Shaping a nanobody against Helicobacter ribonuclease HII

The target, ribonuclease HII from Helicobacter: MVCGIDEAGRGCLCGSLFVCGVLGEENMLSSLGIKDSKKLSTKQRFVLDATLQELTKEKRLYFYLIEKSAQDIDTFGISVCMKEALESILRHFLDLRLNIEQFLFDGNTTFGIDKKYSNLHTLIKGDEKNLLIAAASIIAKVAKDSQMLQLHKMYPQYDFASNKGYGTAKHKEAINEFGITPFHRKSFRLS

The starting binder, a nanobody: QVQLQESGGGLVQPGGSLTLSCAASGYTYYRIIEGWFRQAPGKENEGVAAILSITGFTTYADSVKGRFTISRDNAKDTVYLRMNSLKPEDTAIYYCASLGFDLDKLDFYDYWGQGTQVTVSS

Predicted complex (target, then binder):
């Protein structure tokens, strides 16, 4: 089995960072239409997330989702939050005592994780190249989008349902007009 | 087909406590957000509290923050609203609501309960 890892929301001005690991056999996912996760509609991502959750109930797939709040990011910094999240995912799956050939993270850095984690490799555009990374991307994005829908209901003036917490021109204008929410990342450049 | 049933409403004195429950049944949907709304006589619905199904992330209206707590029991498929330090202005019909994704219709749906009355008076 391989563990694919991806994140959502690293660059957002608002909301949490989500990092997901998915452990399984890549051929289990080949029939699900995951291969181009970036081209999926929001509705398609929710359908695939529900299917992935069902596979985990059947013990045919394993996932682990880490959330780092805006407050965590403000306290420790985004890179430390990423490092801690990666290490937590690795510890979680290594403790399952399953046969894990490798961990693949979508990106070009491991954020300086502890050297004892020698079986973690980066894969640029990994969500296009590996189905377990693509599955992790879907779970992380669905968690992120769901949180933004909830915050949009509470703070509709920021249009989180559309911008997903990213720093669009309208989002920055809303910050200038209405201020920030408790869920904005105060350590980020918000204007 | 999805049904939300509230319970736990009633009459209580100022400073008292109540816990509302919302049981869900009739599943062809994937739940995303679960929460509580309230409507006082002659007023529009206002959001009270919400919880994100996948992470447990919670939000509260400013008027209830620190007094109300939303929680979820996944085994019982039930959402709770624990209301402490109740005030006369909390008097309203309280509605359980859920945003879900209907896997048969492939679309988002808002589901609502029928409401339960909470009355705070001496």
């Amino acid at each position: 089995m391989v563990c694919g890892i991806d994140e959502a929301g690293r660059g957002c001005l608002c909301g949490s960072l989500f990092v997901c690991g998915v452990l399984g056999e890549e051929n289990m996912l080949s029939s699900l239409g995951i291969k181009d996760s970036k081209k999926l509609s929001t509705k398609q991502r929710f359908v695939l997330d529900a299917t992935l959750q069902e596979l985990t109930k059947e013990k045919r797939l394993y996932f682990y989702l880490i959330e780092k709040s805006a407050q965590d990011i403000d306290t420790f910094g985004i890179s430390v939050c990423m490092k801690e999240a990666l290490e937590s995912i690795l510890r979680h799956f290594l403790d399952l005592r399953l046969n894990i050939e490798q961990f693949l993270f979508d990106g070009n850095t491991t954020f300086g994780i502890d050297k004892k984690y020698s079986n973690l490799h980066t894969l640029i555009k990994g969500d296009e190249k590996n189905l377990l990374i693509a599955a992790a991307s879907i779970i992380a994005k669905v968690a992120k989008d769901s949180q933004m829908l909830q915050l949009h209901k509470m703070y509709p003036q920021y249009d989180f349902a559309s911008n997903k917490g990213y720093g669009t021109a309208k989002h920055k204008e809303a910050i200038n007009e209405f201020g920030i929410t408790p869920f904005h990342r105060k350590s980020f450049r918000l204007s | 087909q999805v049904q939300l049933q509230e319970s736990g409403g009633g009459l209580v004195q100022p400073g008292g406590s109540l816990t509302l429950s919302c049981a869900a049944s009739g599943y062809t949907y994937y739940r995303i957000i679960e929460g509580w709304f309230r409507q006082a006589p002659g007023k529009e619905n206002e959001g009270v509290a919400a919880i994100l199904s996948i992470t447990g992330f919670t939000t509260y209206a400013d008027s209830v923050k620190g007094r109300f707590t939303i929680s979820r029991d996944n085994a019982k498929d039930t959402v709770y609203l624990r209301m402490n330090s109740l005030k006369p202005e909390d008097t309203a019909i309280y509605y359980c609501a859920s945003l879900g994704f209907d896997l048969d219709k492939l679309d988002f749906y808002d589901y609502w309960g029928q409401g339960t009355q909470v009355t705070v008076s001496s």

The target site was mostly helical. One patch, around Lys43, Phe46, Val47 and Ala50, met the binder's CDR1 and CDR3 loops. Another, from Ala143 to Met154, mainly met CDR2. Numbering runs sequentially along each chain, without an antibody scheme. All structures and effects on binding were a prediction model's estimates, not measurements. Each step mutated the best binder so far, called the parent.

The first step combined L52F, F57Y, L99R and D110L. In their presence, predicted binding appeared greatly diminished, with no dependable pose. In CDR2, Leu52 had rested on the target's Ser146 and Gln147, and Phe57 on Gln147, Gln150, Leu151 and Phe183. Enlarging both may have crowded that surface, while the CDR3 changes shifted charge toward positive near the target's Lys153.

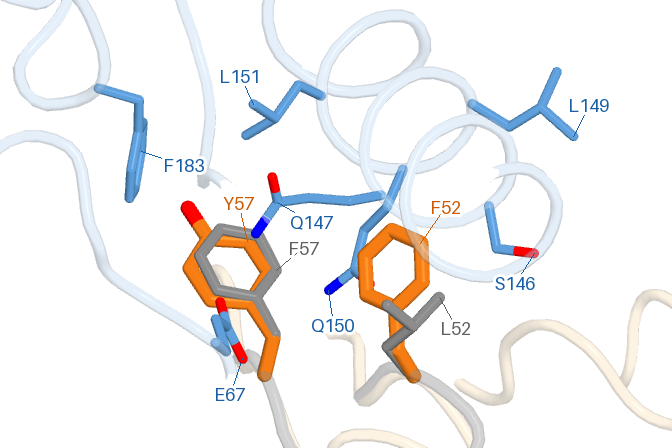
F57Y and L52F overlaid on the parent's pose near Gln147, Gln150 and Phe183, with old side chains gray, new ones orange and target residues blue. Throughout, dashed lines are the polar contacts of just the one model drawn; a bond that most other predictions lack is treated as absent in the text.

Next came L52V, T59G and L99S. The bottom line was far poorer predicted binding, again without a reliable pose. Thr59 in CDR2 had hydrogen-bonded to the target's Gln150 and leaned on Met154, and glycine has no side chain for either job. All three mutations shrank side chains, plausibly leaving gaps.

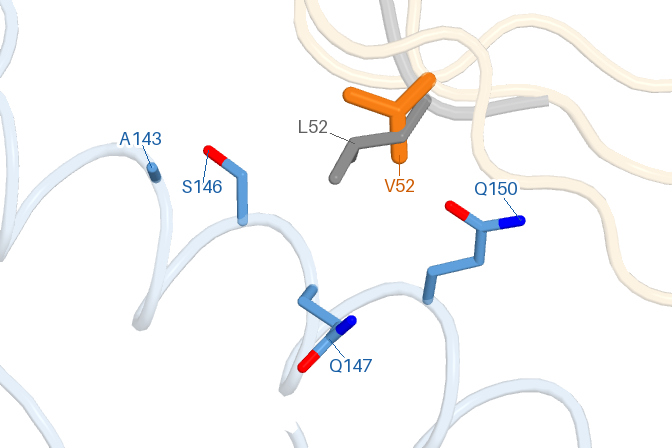
L52V overlaid on the parent's pose near Ser146, Gln147 and Gln150.

T58Q with L103I could be thought of as neutral for predicted binding. Position 58 only grazed the target's Gln150 with either residue, and Ile103 covered the target's Ala50 as leucine had. Binder Leu52 lost a backbone hydrogen bond to Gln150 at no evident cost. The parent stayed.

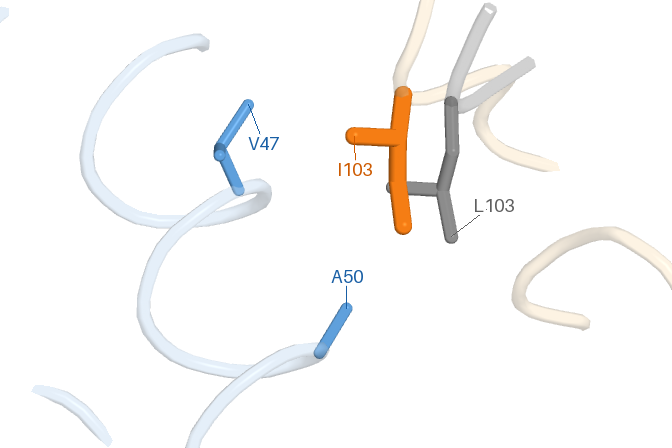
L103I beside Val47 and Ala50.

The CDR3 pair F101W and D107T appeared severely detrimental to predicted binding, and the model could not place the binder confidently. Phe101 had nestled against the target's Lys43, Phe46 and Val47, while Asp107 formed a salt bridge with Lys43. Tryptophan may have been too bulky, and threonine could not supply the negative charge.

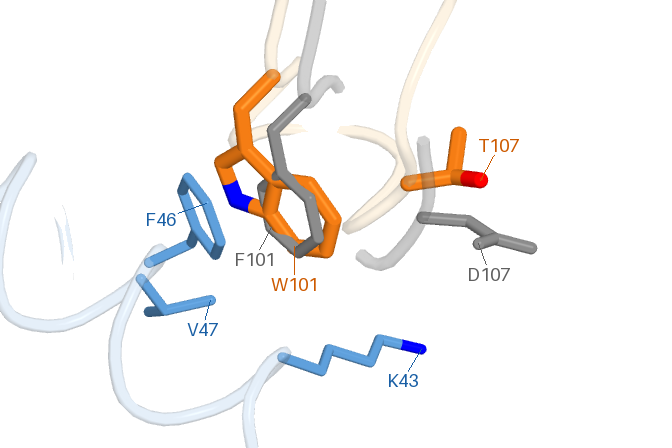
F101W and D107T with Lys43, Phe46 and Val47.

Introducing Y30G, R31I, I33S and L106V sharply lowered predicted affinity and left the pose uncertain. In CDR1, Tyr30 had lain against the target's Phe46 and Ala50 and hydrogen-bonded to Asp49, while Ile33 touched Leu149 and Gln150. Losing the tyrosine ring was a plausible cause, though four simultaneous changes could not be separated.

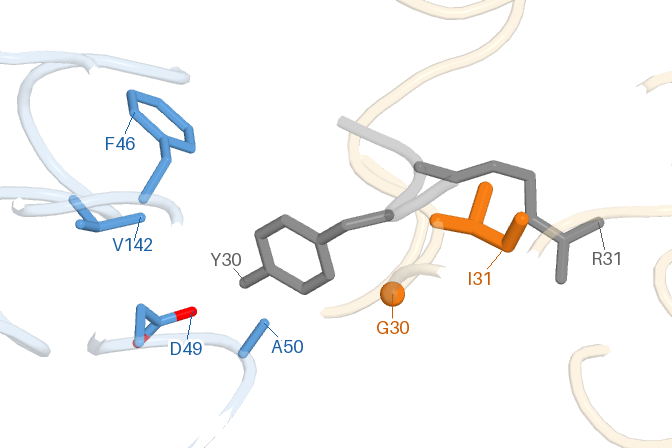
Y30G and R31I overlaid on the parent's pose near Phe46, Asp49 and Ala50.

In the presence of T58I, L103P and L106V, predicted binding appeared enhanced. Leu106 had only brushed the target's Lys43 and Val47, whereas the shorter valine settled against both. Pro103 kept the contact with target Ala50 and may have stiffened CDR3, and Ile58 remained peripheral. In CDR2, Ile54 and Thr59 gained contacts with the target's Phe63 and Phe183, respectively. This variant became the parent.

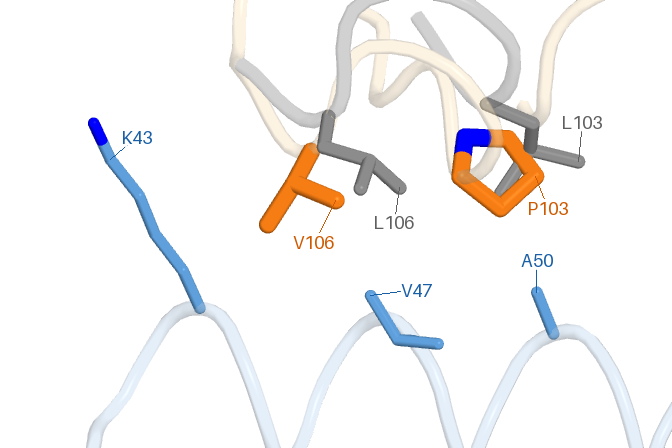
L106V and L103P beside Lys43, Val47 and Ala50.

For I33V, I58F and F101I, the bottom line was much poorer predicted binding. Ile101 still met the target's Phe46 and Val47 but no longer Lys43, Val33 lost target Leu149, and Phe58 made no lasting contact. A flat ring at 101 may cover the hydrocarbon stem of that lysine better than a compact branched chain.

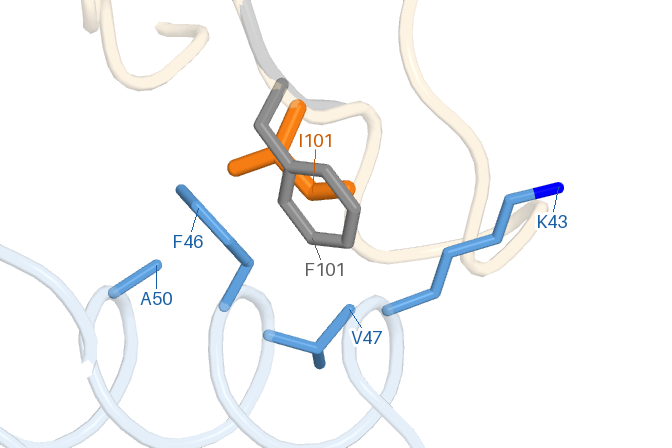
F101I among Lys43, Phe46, Val47 and Ala50.

R31N, P103L and V106L together amounted to a downgrade in predicted binding. Position 31 had no stable target contact before or after. Leu103 added a contact with the target's Val47, but Leu106 again only skimmed Lys43 and Val47. This reversal suggested that Pro103, Val106 or both had contributed to the earlier gain.

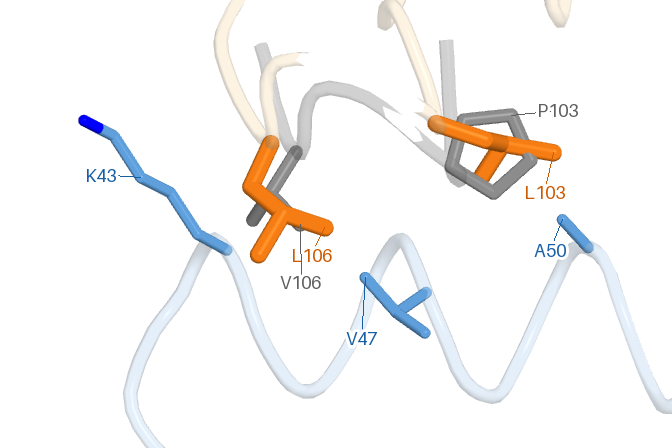
P103L and V106L beside Lys43, Val47 and Ala50.

L52N with G100R appeared beneficial to predicted binding. Where leucine had packed against the target's Ser146 and Gln147, Asn52 hydrogen-bonded to Ser146, including its backbone, and to Gln150. An amide of roughly leucine's size seemed to suit these polar neighbors. Arg100 in CDR3, like glycine, held no steady contact, so any contribution from it went unexplained. Both mutations were carried forward.

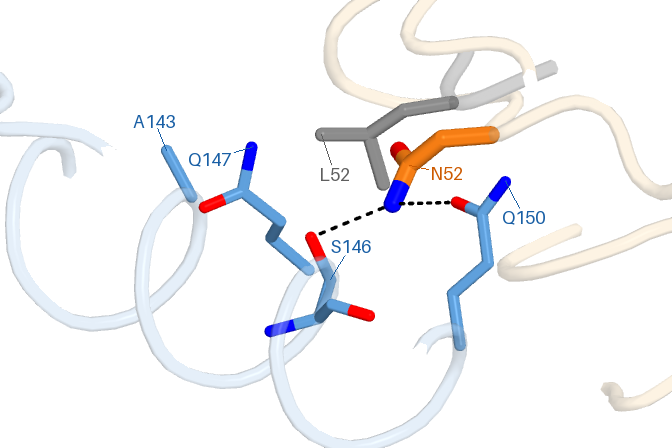
L52N beside Ser146, Gln147 and Gln150.

Introducing N52Q, F57H and F101W greatly lowered predicted affinity, and no trustworthy pose emerged. Glutamine's extra carbon may have displaced the amide from the target's Ser146 and Gln150, and histidine offered a more polar ring to the target's Leu151 and Phe183. Tryptophan at 101 had now twice accompanied a lost pose, though never on its own.

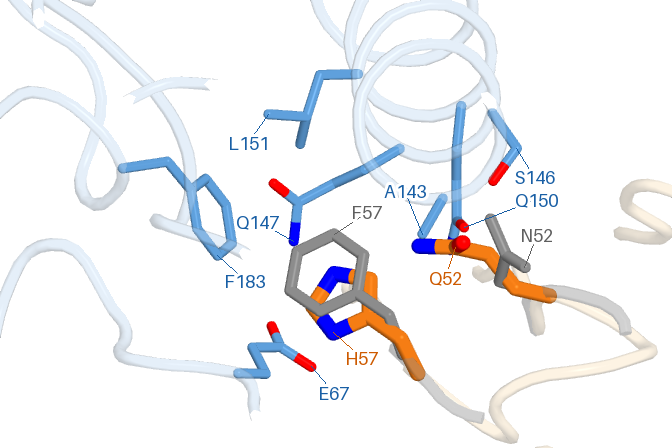
F57H and N52Q overlaid on the parent's pose near Ser146, Gln150, Leu151 and Phe183.

With L99Y, V106T and F108E present in CDR3, predicted binding appeared diminished. Phe108 had spanned the target's Lys43, Phe46 and Leu149, but glutamate retained only Lys43. Thr106, shaped like valine but polar, kept Val47 and lost Lys43. Tyr99 added target Leu149 to its Lys153 contact, apparently too little to offset the lost hydrophobic packing.

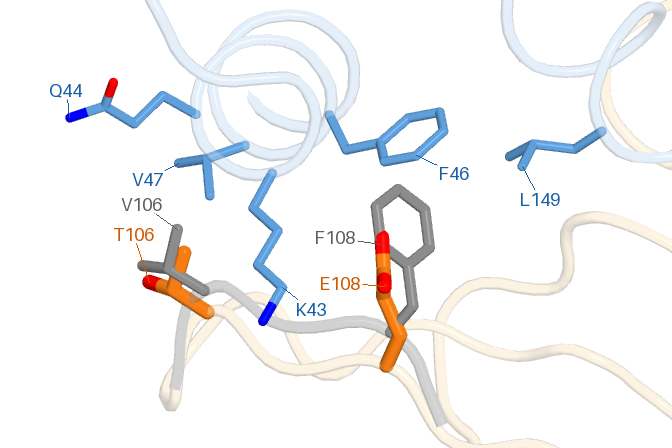
F108E and V106T near Lys43, Phe46, Val47 and Leu149.

The bottom line on I33S, N52L, I54V and D104E was improved predicted binding. Ser33 gave up the target's Leu149 but gained a hydrogen bond to Gln150. Leu52 resumed its packing on Ser146 and Gln147 and its backbone bond to Gln150. Val54 sat against target Ala143, which isoleucine had only grazed in the parent, and neighboring Thr55 hydrogen-bonded to target Glu67. Position 104 stayed out of steady contact. All four were kept, so I33S, part of an earlier losing set, was evidently tolerable in this company.

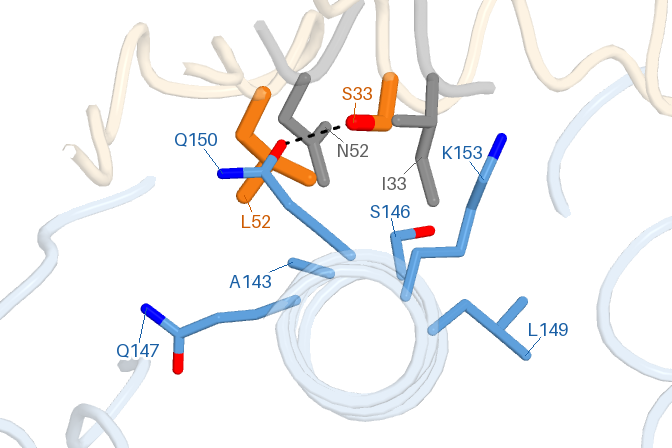
N52L and I33S near Ser146, Gln147, Leu149 and Gln150.

L52R with F108M could be read as a major downgrade in predicted binding, with no credible pose. Arginine put a long, charged chain where leucine had fitted against the target's Ser146 and Gln147. Methionine, although hydrophobic, lacked the ring that had bridged the target's Phe46 and Leu149. Either could have been responsible.

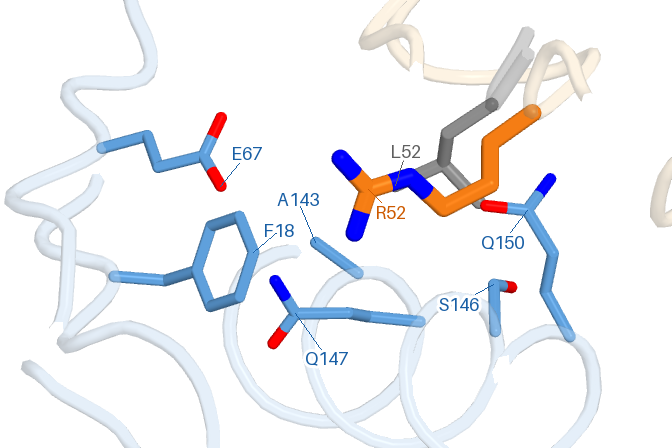
L52R overlaid on the parent's pose near Ser146, Gln147 and Gln150.

S33V, V54I, I58T and V106L appeared detrimental to predicted binding. Val33 still touched the target's Gln150 but had no hydroxyl to bond with it, and Leu106 lost target Val47. Thr58 remained marginal. Ile54 reached further, adding the target's Phe63 and Leu65, a reminder that extra contacts at one position need not improve the whole.

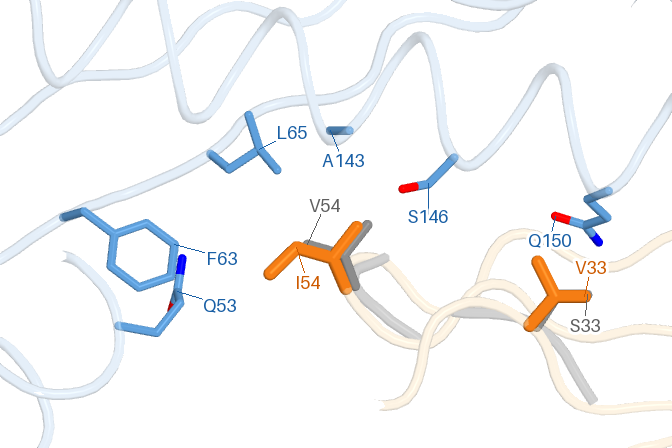
V54I and S33V with Phe63, Leu65, Ala143 and Gln150.

Introducing S33T, K105R and V106I left predicted affinity about the same. Thr33 preserved the hydrogen bond to the target's Gln150, Ile106 still packed on Lys43 and Val47, and position 105 stayed clear of the target. Keeping a hydroxyl at 33 and a hydrophobic, beta-branched chain at 106 seemed sufficient. The parent was retained.

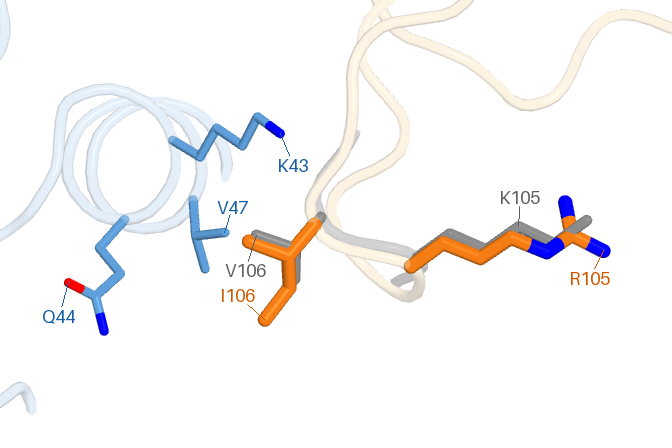
V106I and K105R near Lys43, Gln44 and Val47.

The best design came from the twelfth step and had a confidently modelled interface, with predicted binding far better than at the start. It carried I33S, I54V, T58I, G100R, L103P, D104E and L106V.

Its sequence: QVQLQESGGGLVQPGGSLTLSCAASGYTYYRISEGWFRQAPGKENEGVAAILSVTGFITYADSVKGRFTISRDNAKDTVYLRMNSLKPEDTAIYYCASLRFDPEKVDFYDYWGQGTQVTVSS

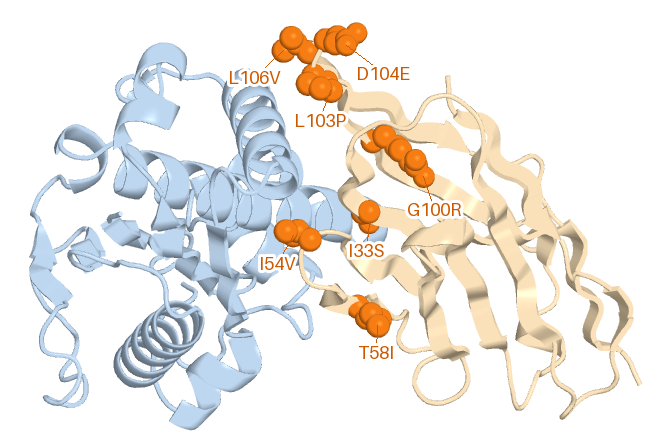
The final complex, with the target pale blue, the binder pale orange and side chains that differ from the start as orange spheres.

On the target's Lys43, Phe46 and Val47 patch, the predictions favored phenylalanines at binder positions 101 and 108, valine or isoleucine at 106, and Asp107 to pair with the lysine. Tyr30 and Pro103 covered the adjacent target Ala50. Around the target's Gln150, they favored hydrogen-bond partners, namely serine or threonine at 33, Thr59, and the backbones of 52 and 57. Position 52 accommodated medium-sized leucine or asparagine, Val54 fitted against target Ala143, and Phe57 covered the target's Leu151 and Phe183. At the edges, binder Thr55 bonded to target Glu67, and binder Asp110 paired with target Lys153.

The predictions disfavored designs that replaced the aromatic residues at 30, 57, 101 or 108, put larger residues or valine at 52, removed Thr59 or Asp107, or placed leucine or threonine at 106. Because mutations always came in groups, these preferences were inferences from recurring patterns.